# A minibinder against an AraC-like DNA-binding protein

The starting design is an 83-residue helical minibinder that lays its first two helices, and the loop between them, against an AraC-like DNA-binding protein from Actinomycetes. All structures and binding outcomes here are computed estimates, and none has been measured.

Target sequence: MCMALNAAAAQYLRELVQLRAIRDRIDREYALPLDVEALARDAQLSGGQLGHRFELAYGVSPYSYLMARRIERAVELLRCGDLEVDEVRAAIGCSSQRSFEIRFTELVGVSPGVYRTCPPRAGELGRQVRTGRIQQHIVHG

Starting binder: MSEKEKRKKLKKQALKQVKEIKKELKKLISQDSEQGISKNELKLINKILKGIYEKIKDILTPEELEKVKKMYQEAVEKLKKKN

The two are predicted to dock like this:
Amino acid sequence: MCMALNAAAAQYLRELVQLRAIRDRIDREYALPLDVEALARDAQLSGGQLGHRFELAYGVSPYSYLMARRIERAVELLRCGDLEVDEVRAAIGCSSQRSFEIRFTELVGVSPGVYRTCPPRAGELGRQVRTGRIQQHIVHG
Amino acid sequence: MSEKEKRKKLKKQALKQVKEIKKELKKLISQDSEQGISKNELKLINKILKGIYEKIKDILTPEELEKVKKMYQEAVEKLKKKN
């Protein structure tokens, strides 16, 4: 493919500006119904192009990034103890209880219910999730 | 088209690309993002800048190339400071 050889470097930087804007929107609006396909269209990218380029820039897909931000917020809400698991799921914008439980467990290491009733010792698990370093700090056990 | 005209056109195109890159680097620096610049973003930026530098190094004068190199280095340093 000659596209990389023929494409202006400024165009690649413009795409990076767009990717950063998409990441920033996810950071602000993760609890709202975000449509990743619509974000791609707004940036004049296919869903596949957005996925590939976003992964190159940030190490994860846009969908995985969105879910990680939601789970980080869920951890915060569960630690407060004021909300039941289903209320936390709703507050972070997850429509599927099954998906929420699976993703929370993958990223945090325990189910949301267990986390709520038996939170790990201060700083141990929460520190690893708090920073958003999902790939580096996910502990499988 | 004469050889002189072809060389002048190439230099004009190279300078235009540098100007556009400078504009986009300014946008990247000015973005007020909650997250700083990632290691992968920096690698992508450096790869892009290296790629264009290799294309223009035989077109621009050594003095012009040094100005471009300095501008790229300053932009990358500013991006790093936002971390």

Binder Ile21, Leu25 and Leu28 on helix 1, with Ile45, Ile48 and Ile52 on helix 2, cover a largely nonpolar stretch from target Ala9 to Val17. The binder's loop and Glu41 meet a more polar area around target Arg20, Arg23, Asp24 and Tyr58.

Each round makes one or more swaps in the binder and compares the result with the reference, the best design so far.

## Helix 1 and its neighbors

Problem 1. What's the likely effect of Glu24→Leu?

Solution. Likely no real change. Leucine keeps this helix 1 position's packing against target Ala10, Leu13 and Arg14 but gives up the salt bridge to that arginine. Binder Glu20 forms one instead, which may compensate. The starting design remains the reference.

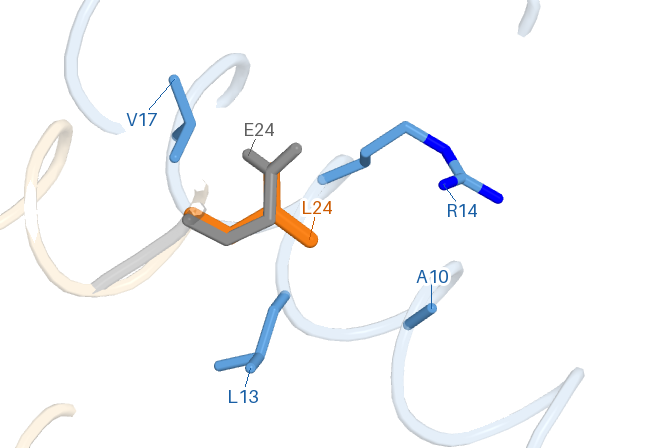
Glu24→Leu, with the old side chain in gray, the new one in orange, and target Ala10, Leu13, Arg14 and Val17 in blue. Throughout, dashed lines are the polar contacts of just the one model drawn; the description keeps to bonds found in a majority of the models.

Problem 2. Is predicted binding preserved, improved, or reduced following Leu25→Pro + Ser33→Asn?

Solution. Greatly reduced. In the reference, Leu25 rests on target Leu13, and loop residue Ser33 hydrogen-bonds to target Arg20 and Asp24. The variant cannot be placed reliably. Proline may disrupt helix 1, though neither swap is tested alone.

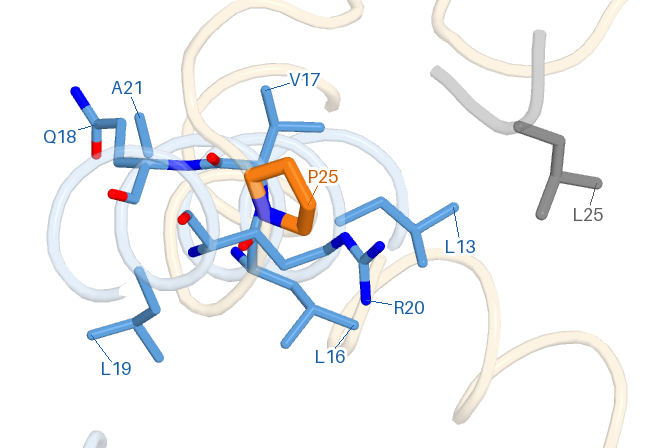
Leu25→Pro, overlaid on the reference pose, near target Leu13, Leu16, Val17 and Arg20.

Problem 3. Would Leu25→Val + Leu44→Ala make the binder better?

Solution. Probably not; it looks far worse in the prediction. Val25 hardly reaches target Leu13, and Ala44 on helix 2 loses leucine's contact with target Ala57. Both side chains stay nonpolar but shrink, which plausibly leaves the interface underfilled.

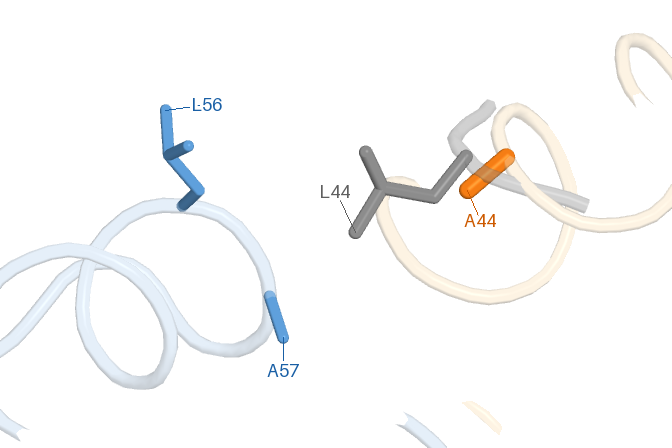
Leu44→Ala beside target Leu56 and Ala57.

Problem 4. Is Leu25→Ala + Glu41→Asp an upgrade or a downgrade for binding?

Solution. A large predicted downgrade, with no dependable bound arrangement. Leu25 normally meets target Leu13, while Glu41 on helix 2 makes a salt bridge to target Arg20 and a hydrogen bond to target Tyr58. Either replacement may be too short, even though aspartate keeps the charge.

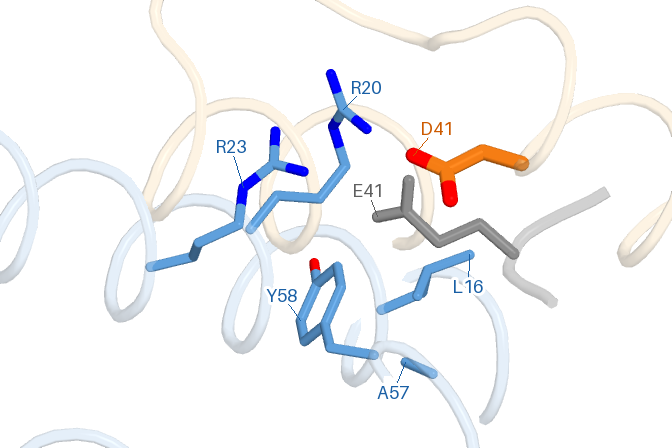
Glu41→Asp, overlaid on the reference pose, near target Arg20, Arg23 and Tyr58.

## Around the connecting loop

Problem 5. Is Glu20→His + Glu34→Asp better, worse, or the same as the reference?

Solution. About the same, as modelled. Position 20 on helix 1 only grazes target Ala10 either way. In the loop, Asp34 trades a salt bridge with target Arg69 for one with target Arg28. Nearby hydrogen bonds form and break, perhaps canceling out.

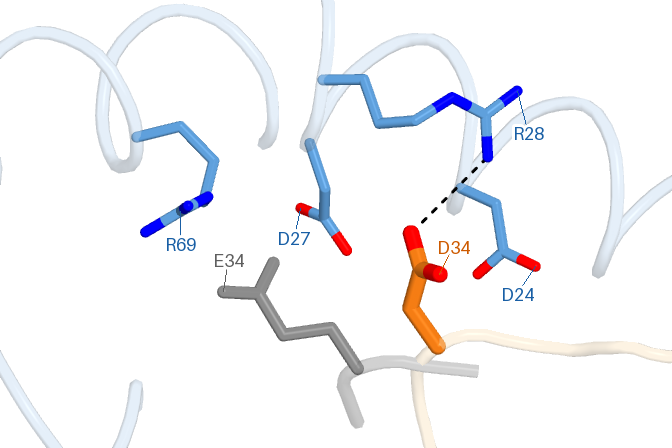
Glu34→Asp among target Asp24, Asp27, Arg28 and Arg69.

Problem 6. Is Leu28→Met harmful or helpful to the complex?

Solution. Helpful, by prediction. Leucine at this helix 1 position touches target Leu16 and Val17; methionine keeps both and adds target Leu13 and Arg20. Its longer, flexible chain seems to fit this surface more fully, although binder Ser33 loses its hydrogen bond to target Arg20. The Met28 design becomes the reference.

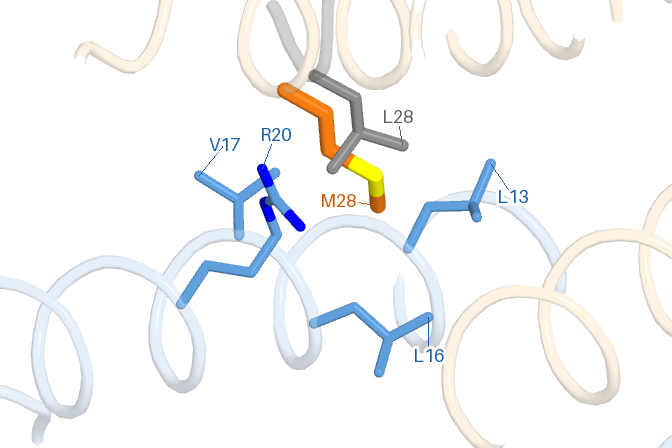
Leu28→Met against target Leu13, Leu16, Val17 and Arg20.

## The helical faces and their edges

Problem 7. What's the likely effect of Asn46→Glu?

Solution. Likely little change in binding. Neither side chain at this helix 2 position keeps in touch with the target, so the new charge has no evident partner. Binder Gln17 loses a hydrogen bond to the backbone of target Asn6, at no apparent cost.

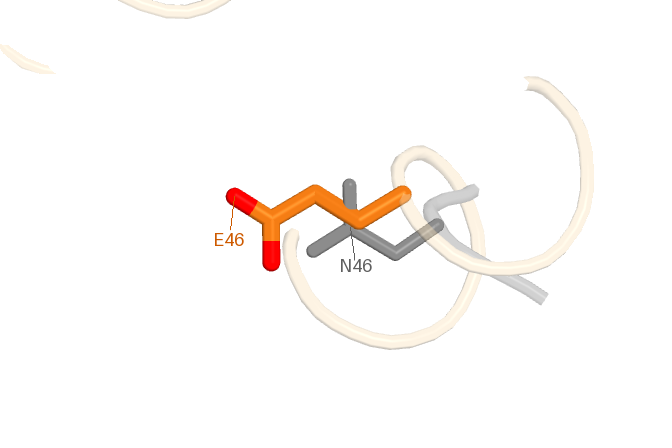
Asn46→Glu, with no target residue close enough to draw.

Problem 8. Is binding expected to be preserved, improved, or reduced following Ile21→Lys + Lys39→Tyr?

Solution. Sharply reduced, and the variant's placement is uncertain. Ile21 sits on target Ala10 and Leu13, whereas Lys39 on helix 2 merely brushes the target's C-terminal tail. Putting a charge into nonpolar packing is the likelier cause, but the pair cannot settle that.

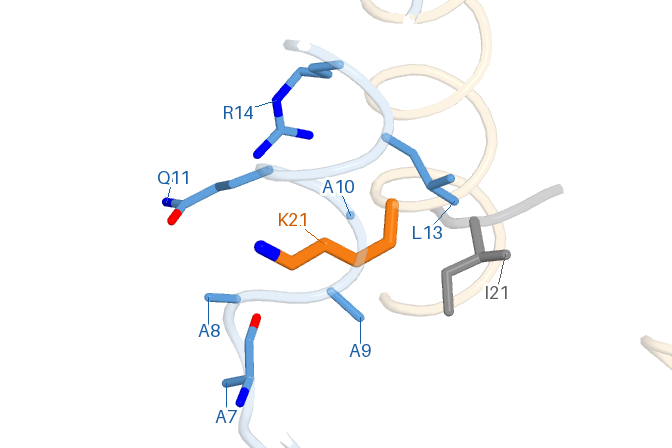
Ile21→Lys, overlaid on the reference pose, near target Ala9, Ala10 and Leu13.

Problem 9. Would Gln17→Met + Lys39→Phe make the binder better?

Solution. Probably not; predicted binding looks unchanged. On helix 1, Met17 touches target Asn6 but cannot make glutamine's hydrogen bonds to the backbone of target Asn6 and Ala7. Phe39 settles against target His137 and Val139. The added packing may simply offset the lost polar contacts.

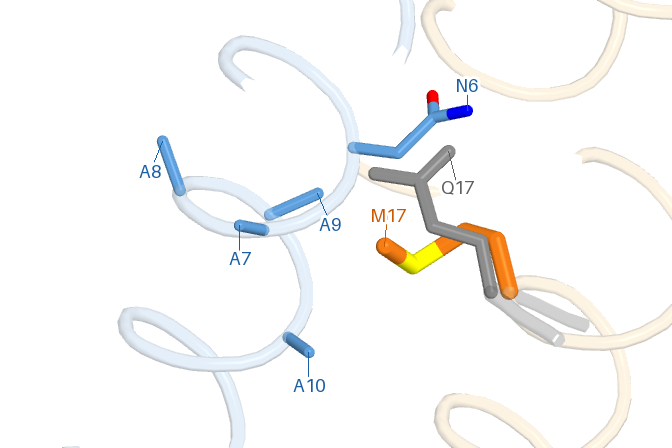
Gln17→Met beside target Asn6 through Ala10.

Problem 10. Is Ile37→Phe + Lys39→Glu an upgrade or a downgrade?

Solution. A predicted downgrade. Loop position 37 moves from target Val139 to target Arg20, binder Met28 loses touch with that arginine, and Glu39 finds no lasting partner. The ring may compete with Met28, though the charge reversal could also matter.

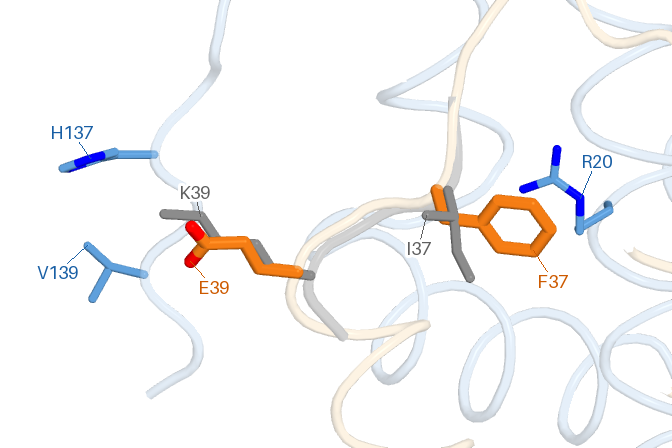
Ile37→Phe + Lys39→Glu with target Arg20, His137 and Val139.

Problem 11. Does Ile48→Met bind better, worse, or the same as the reference?

Solution. Worse, as computed. Ile48 on helix 2 fits against target Ala9, Tyr12 and Leu13, and methionine loses the last of these. Binder Ile52 gains contact with target Ala9, apparently too little to compensate. Methionine suits position 28, but this site seems to prefer isoleucine's compact, branched shape.

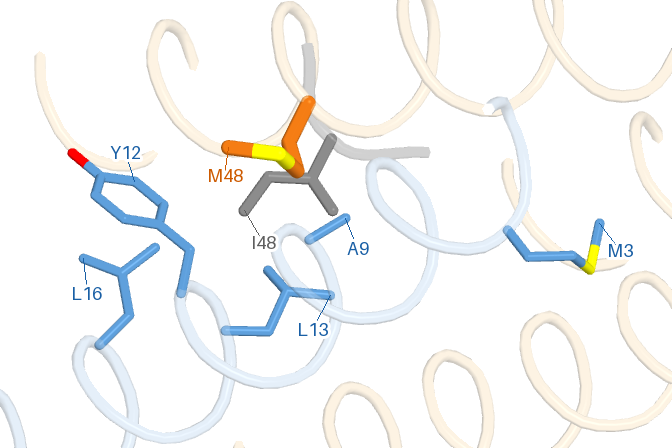
Ile48→Met near target Ala9, Tyr12, Leu13 and Leu16.

Problem 12. Is Lys80→Glu harmful or helpful to the complex?

Solution. Neither; the prediction is roughly neutral. Lys80 on helix 3 only skims target Val139, and glutamate makes no consistent contact, so there seems little to lose.

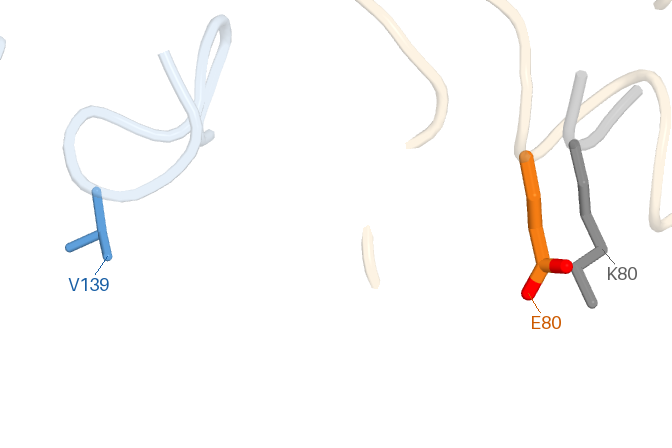
Lys80→Glu near target Val139.

## The binder's loop and the target's N-terminal end

Problem 13. What's the likely effect of Ser33→Trp + Lys55→Met?

Solution. A large loss in predicted binding. Trp33 leans on target Arg20 and gives up serine's hydrogen bond to target Asp24. Binder Met28 loses its packing, and Gln31 its hydrogen bond, with that arginine, which suggests crowding. On helix 2, Met55 also exchanges target Leu5 for Cys2, so the blame remains uncertain.

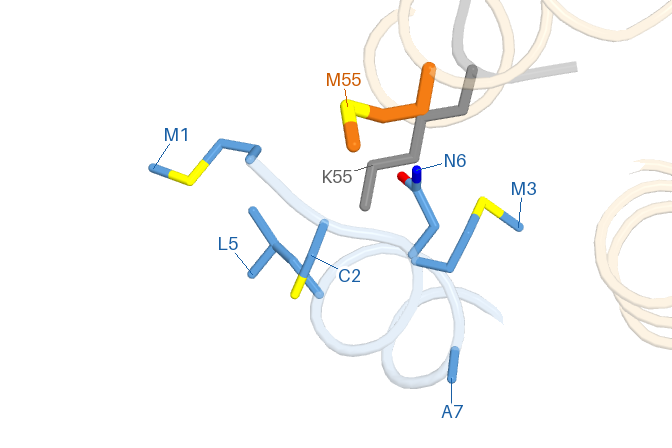
Lys55→Met near target Cys2, Leu5 and Asn6.

Problem 14. Is predicted binding preserved, improved, or reduced following Leu15→Phe + Ile52→His?

Solution. Improved. His52 on helix 2 rests on target Ala9, where the reference's Ile52 has no stable contact. Binder Ile21 also regains target Ala9, and binder Leu25 regains target Leu13. Position 15 on helix 1 stays clear of the target but could influence how the helices settle, so neither swap earns sole credit. Both join Met28 in the new reference.

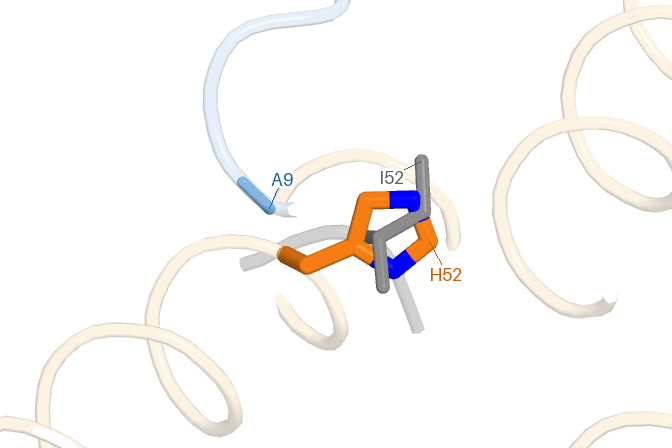
Ile52→His beside target Ala9.

Problem 15. Would Glu34→Ile + Lys80→Glu make the binder better?

Solution. Probably not; modelled binding holds level. Ile34 still touches target Asp27, shedding both a like-charge encounter with it and the salt bridge to target Arg69. These effects may balance. Position 80 stays off the interface.

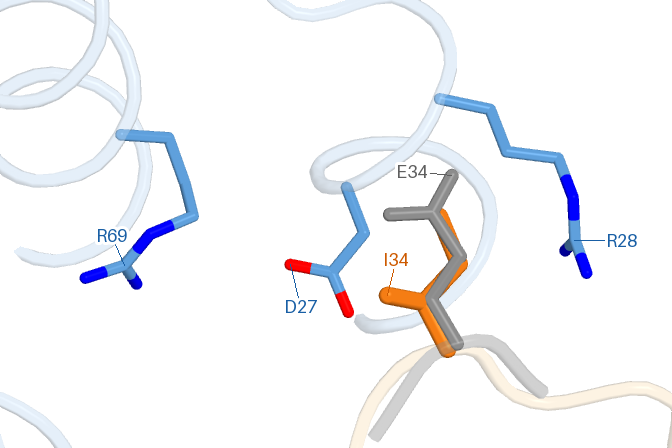
Glu34→Ile with target Asp27, Arg28 and Arg69.

Problem 16. Is Glu34→Ile + Asn46→Glu an upgrade or a downgrade?

Solution. Neither; the prediction is a sideways move. Ile34 again gives up the salt bridge, this time lying against target Asp27 and Arg28, while position 46 remains out of contact. The charge at position 34 appears dispensable.

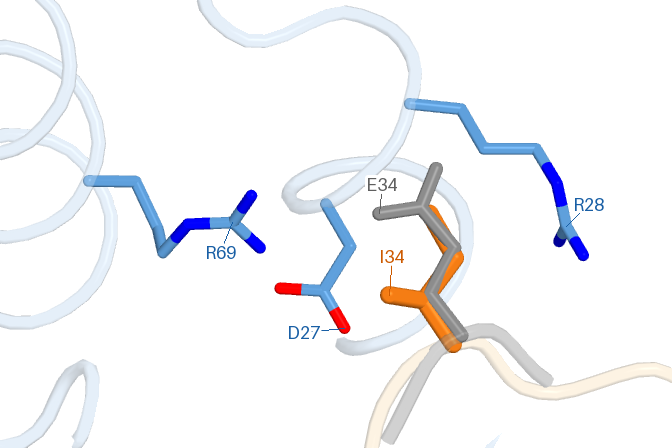
Glu34→Ile beside target Asp27, Arg28 and Arg69.

Problem 17. Is Ile37→Arg + Glu41→Asp better, worse, or the same as the reference?

Solution. Far worse, by prediction, and the binder shifts position. Asp41 loses glutamate's salt bridges to target Arg20 and Arg23 and its hydrogen bond to target Tyr58. Arg37 brings a positive charge against target Arg20, which isoleucine only grazed. Lost reach and added repulsion may both contribute.

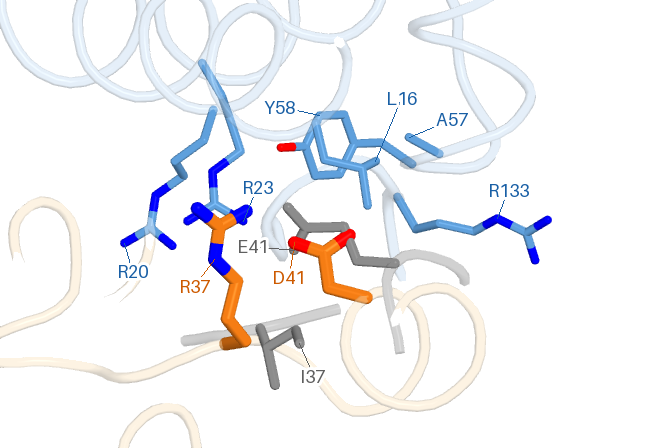
Ile37→Arg + Glu41→Asp near target Arg20, Arg23 and Tyr58.

Problem 18. Is Lys9→Glu harmful or helpful to the complex?

Solution. Neither, as computed. This position early in helix 1 has no regular target partner with either charge. New contacts from binder Leu10 to target Met3 and from binder Gln17 to target Leu5 bring no evident benefit.

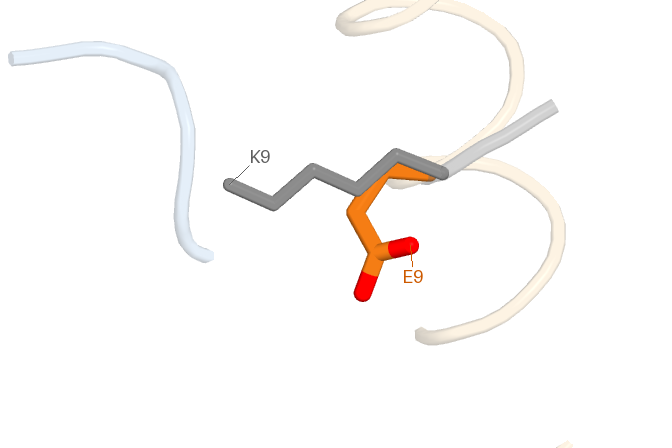
Lys9→Glu, with no target residue near enough to show.

Problem 19. What's the likely effect of Gln13→Phe + Gln17→Leu?

Solution. Likely no real change. On helix 1, Phe13 newly reaches target Leu5 and Asn6. Leu17 lies along target Leu5 through Ala7 but loses glutamine's hydrogen bond to the target backbone. Extra packing on this possibly mobile loop seems to buy little.

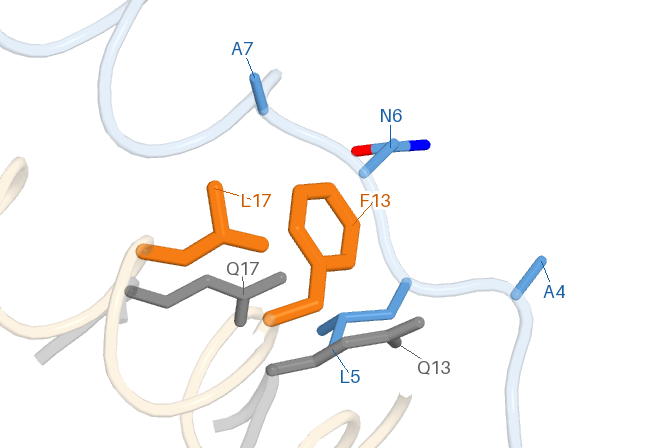
Gln13→Phe + Gln17→Leu beside target Ala4, Leu5, Asn6 and Ala7.

## The whole interface

The best design comes from round 14 and carries Leu15→Phe + Leu28→Met + Ile52→His. It is predicted to bind far better than the starting design, with a confidently modelled interface.

Final binder: MSEKEKRKKLKKQAFKQVKEIKKELKKMISQDSEQGISKNELKLINKILKGHYEKIKDILTPEELEKVKKMYQEAVEKLKKKN

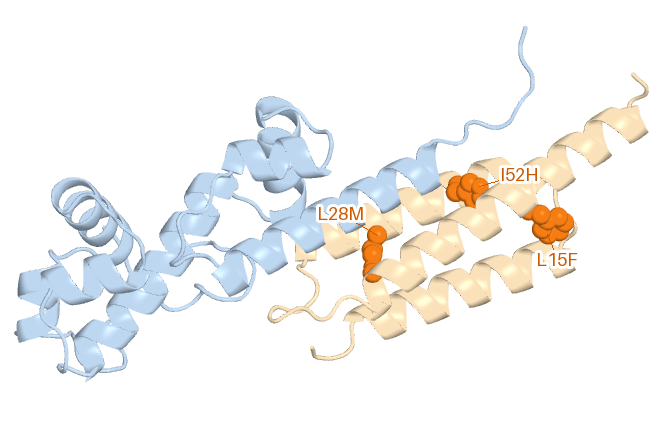
The final complex, with the target in pale blue, the binder in pale orange, and side chains that differ from the start as orange spheres.

The predictions favor close nonpolar packing on the target helix around Leu13, supplied by binder Ile21, a full-sized Leu25, a flexible Met28 and a branched Ile48. Binder Leu44 extends that cover to target Leu56 and Ala57. His52 against target Ala9 is favored together with binder Phe15.

Around target Arg20, Arg23, Asp24 and Tyr58, they favor an acid with glutamate's reach at binder position 41, supported by hydrogen bonds from Gln31 and a small, polar Ser33. Binder positions 9, 13, 17, 20, 24, 34, 46 and 80 tolerate the swaps tried without gaining from them.

The predictions argue against methionine at binder position 48. On the less direct evidence of paired swaps, they also discourage shortening 25, 41 or 44, placing proline at 25 or a charge at 21, and crowding target Arg20 with bulk or positive charge from 33 or 37.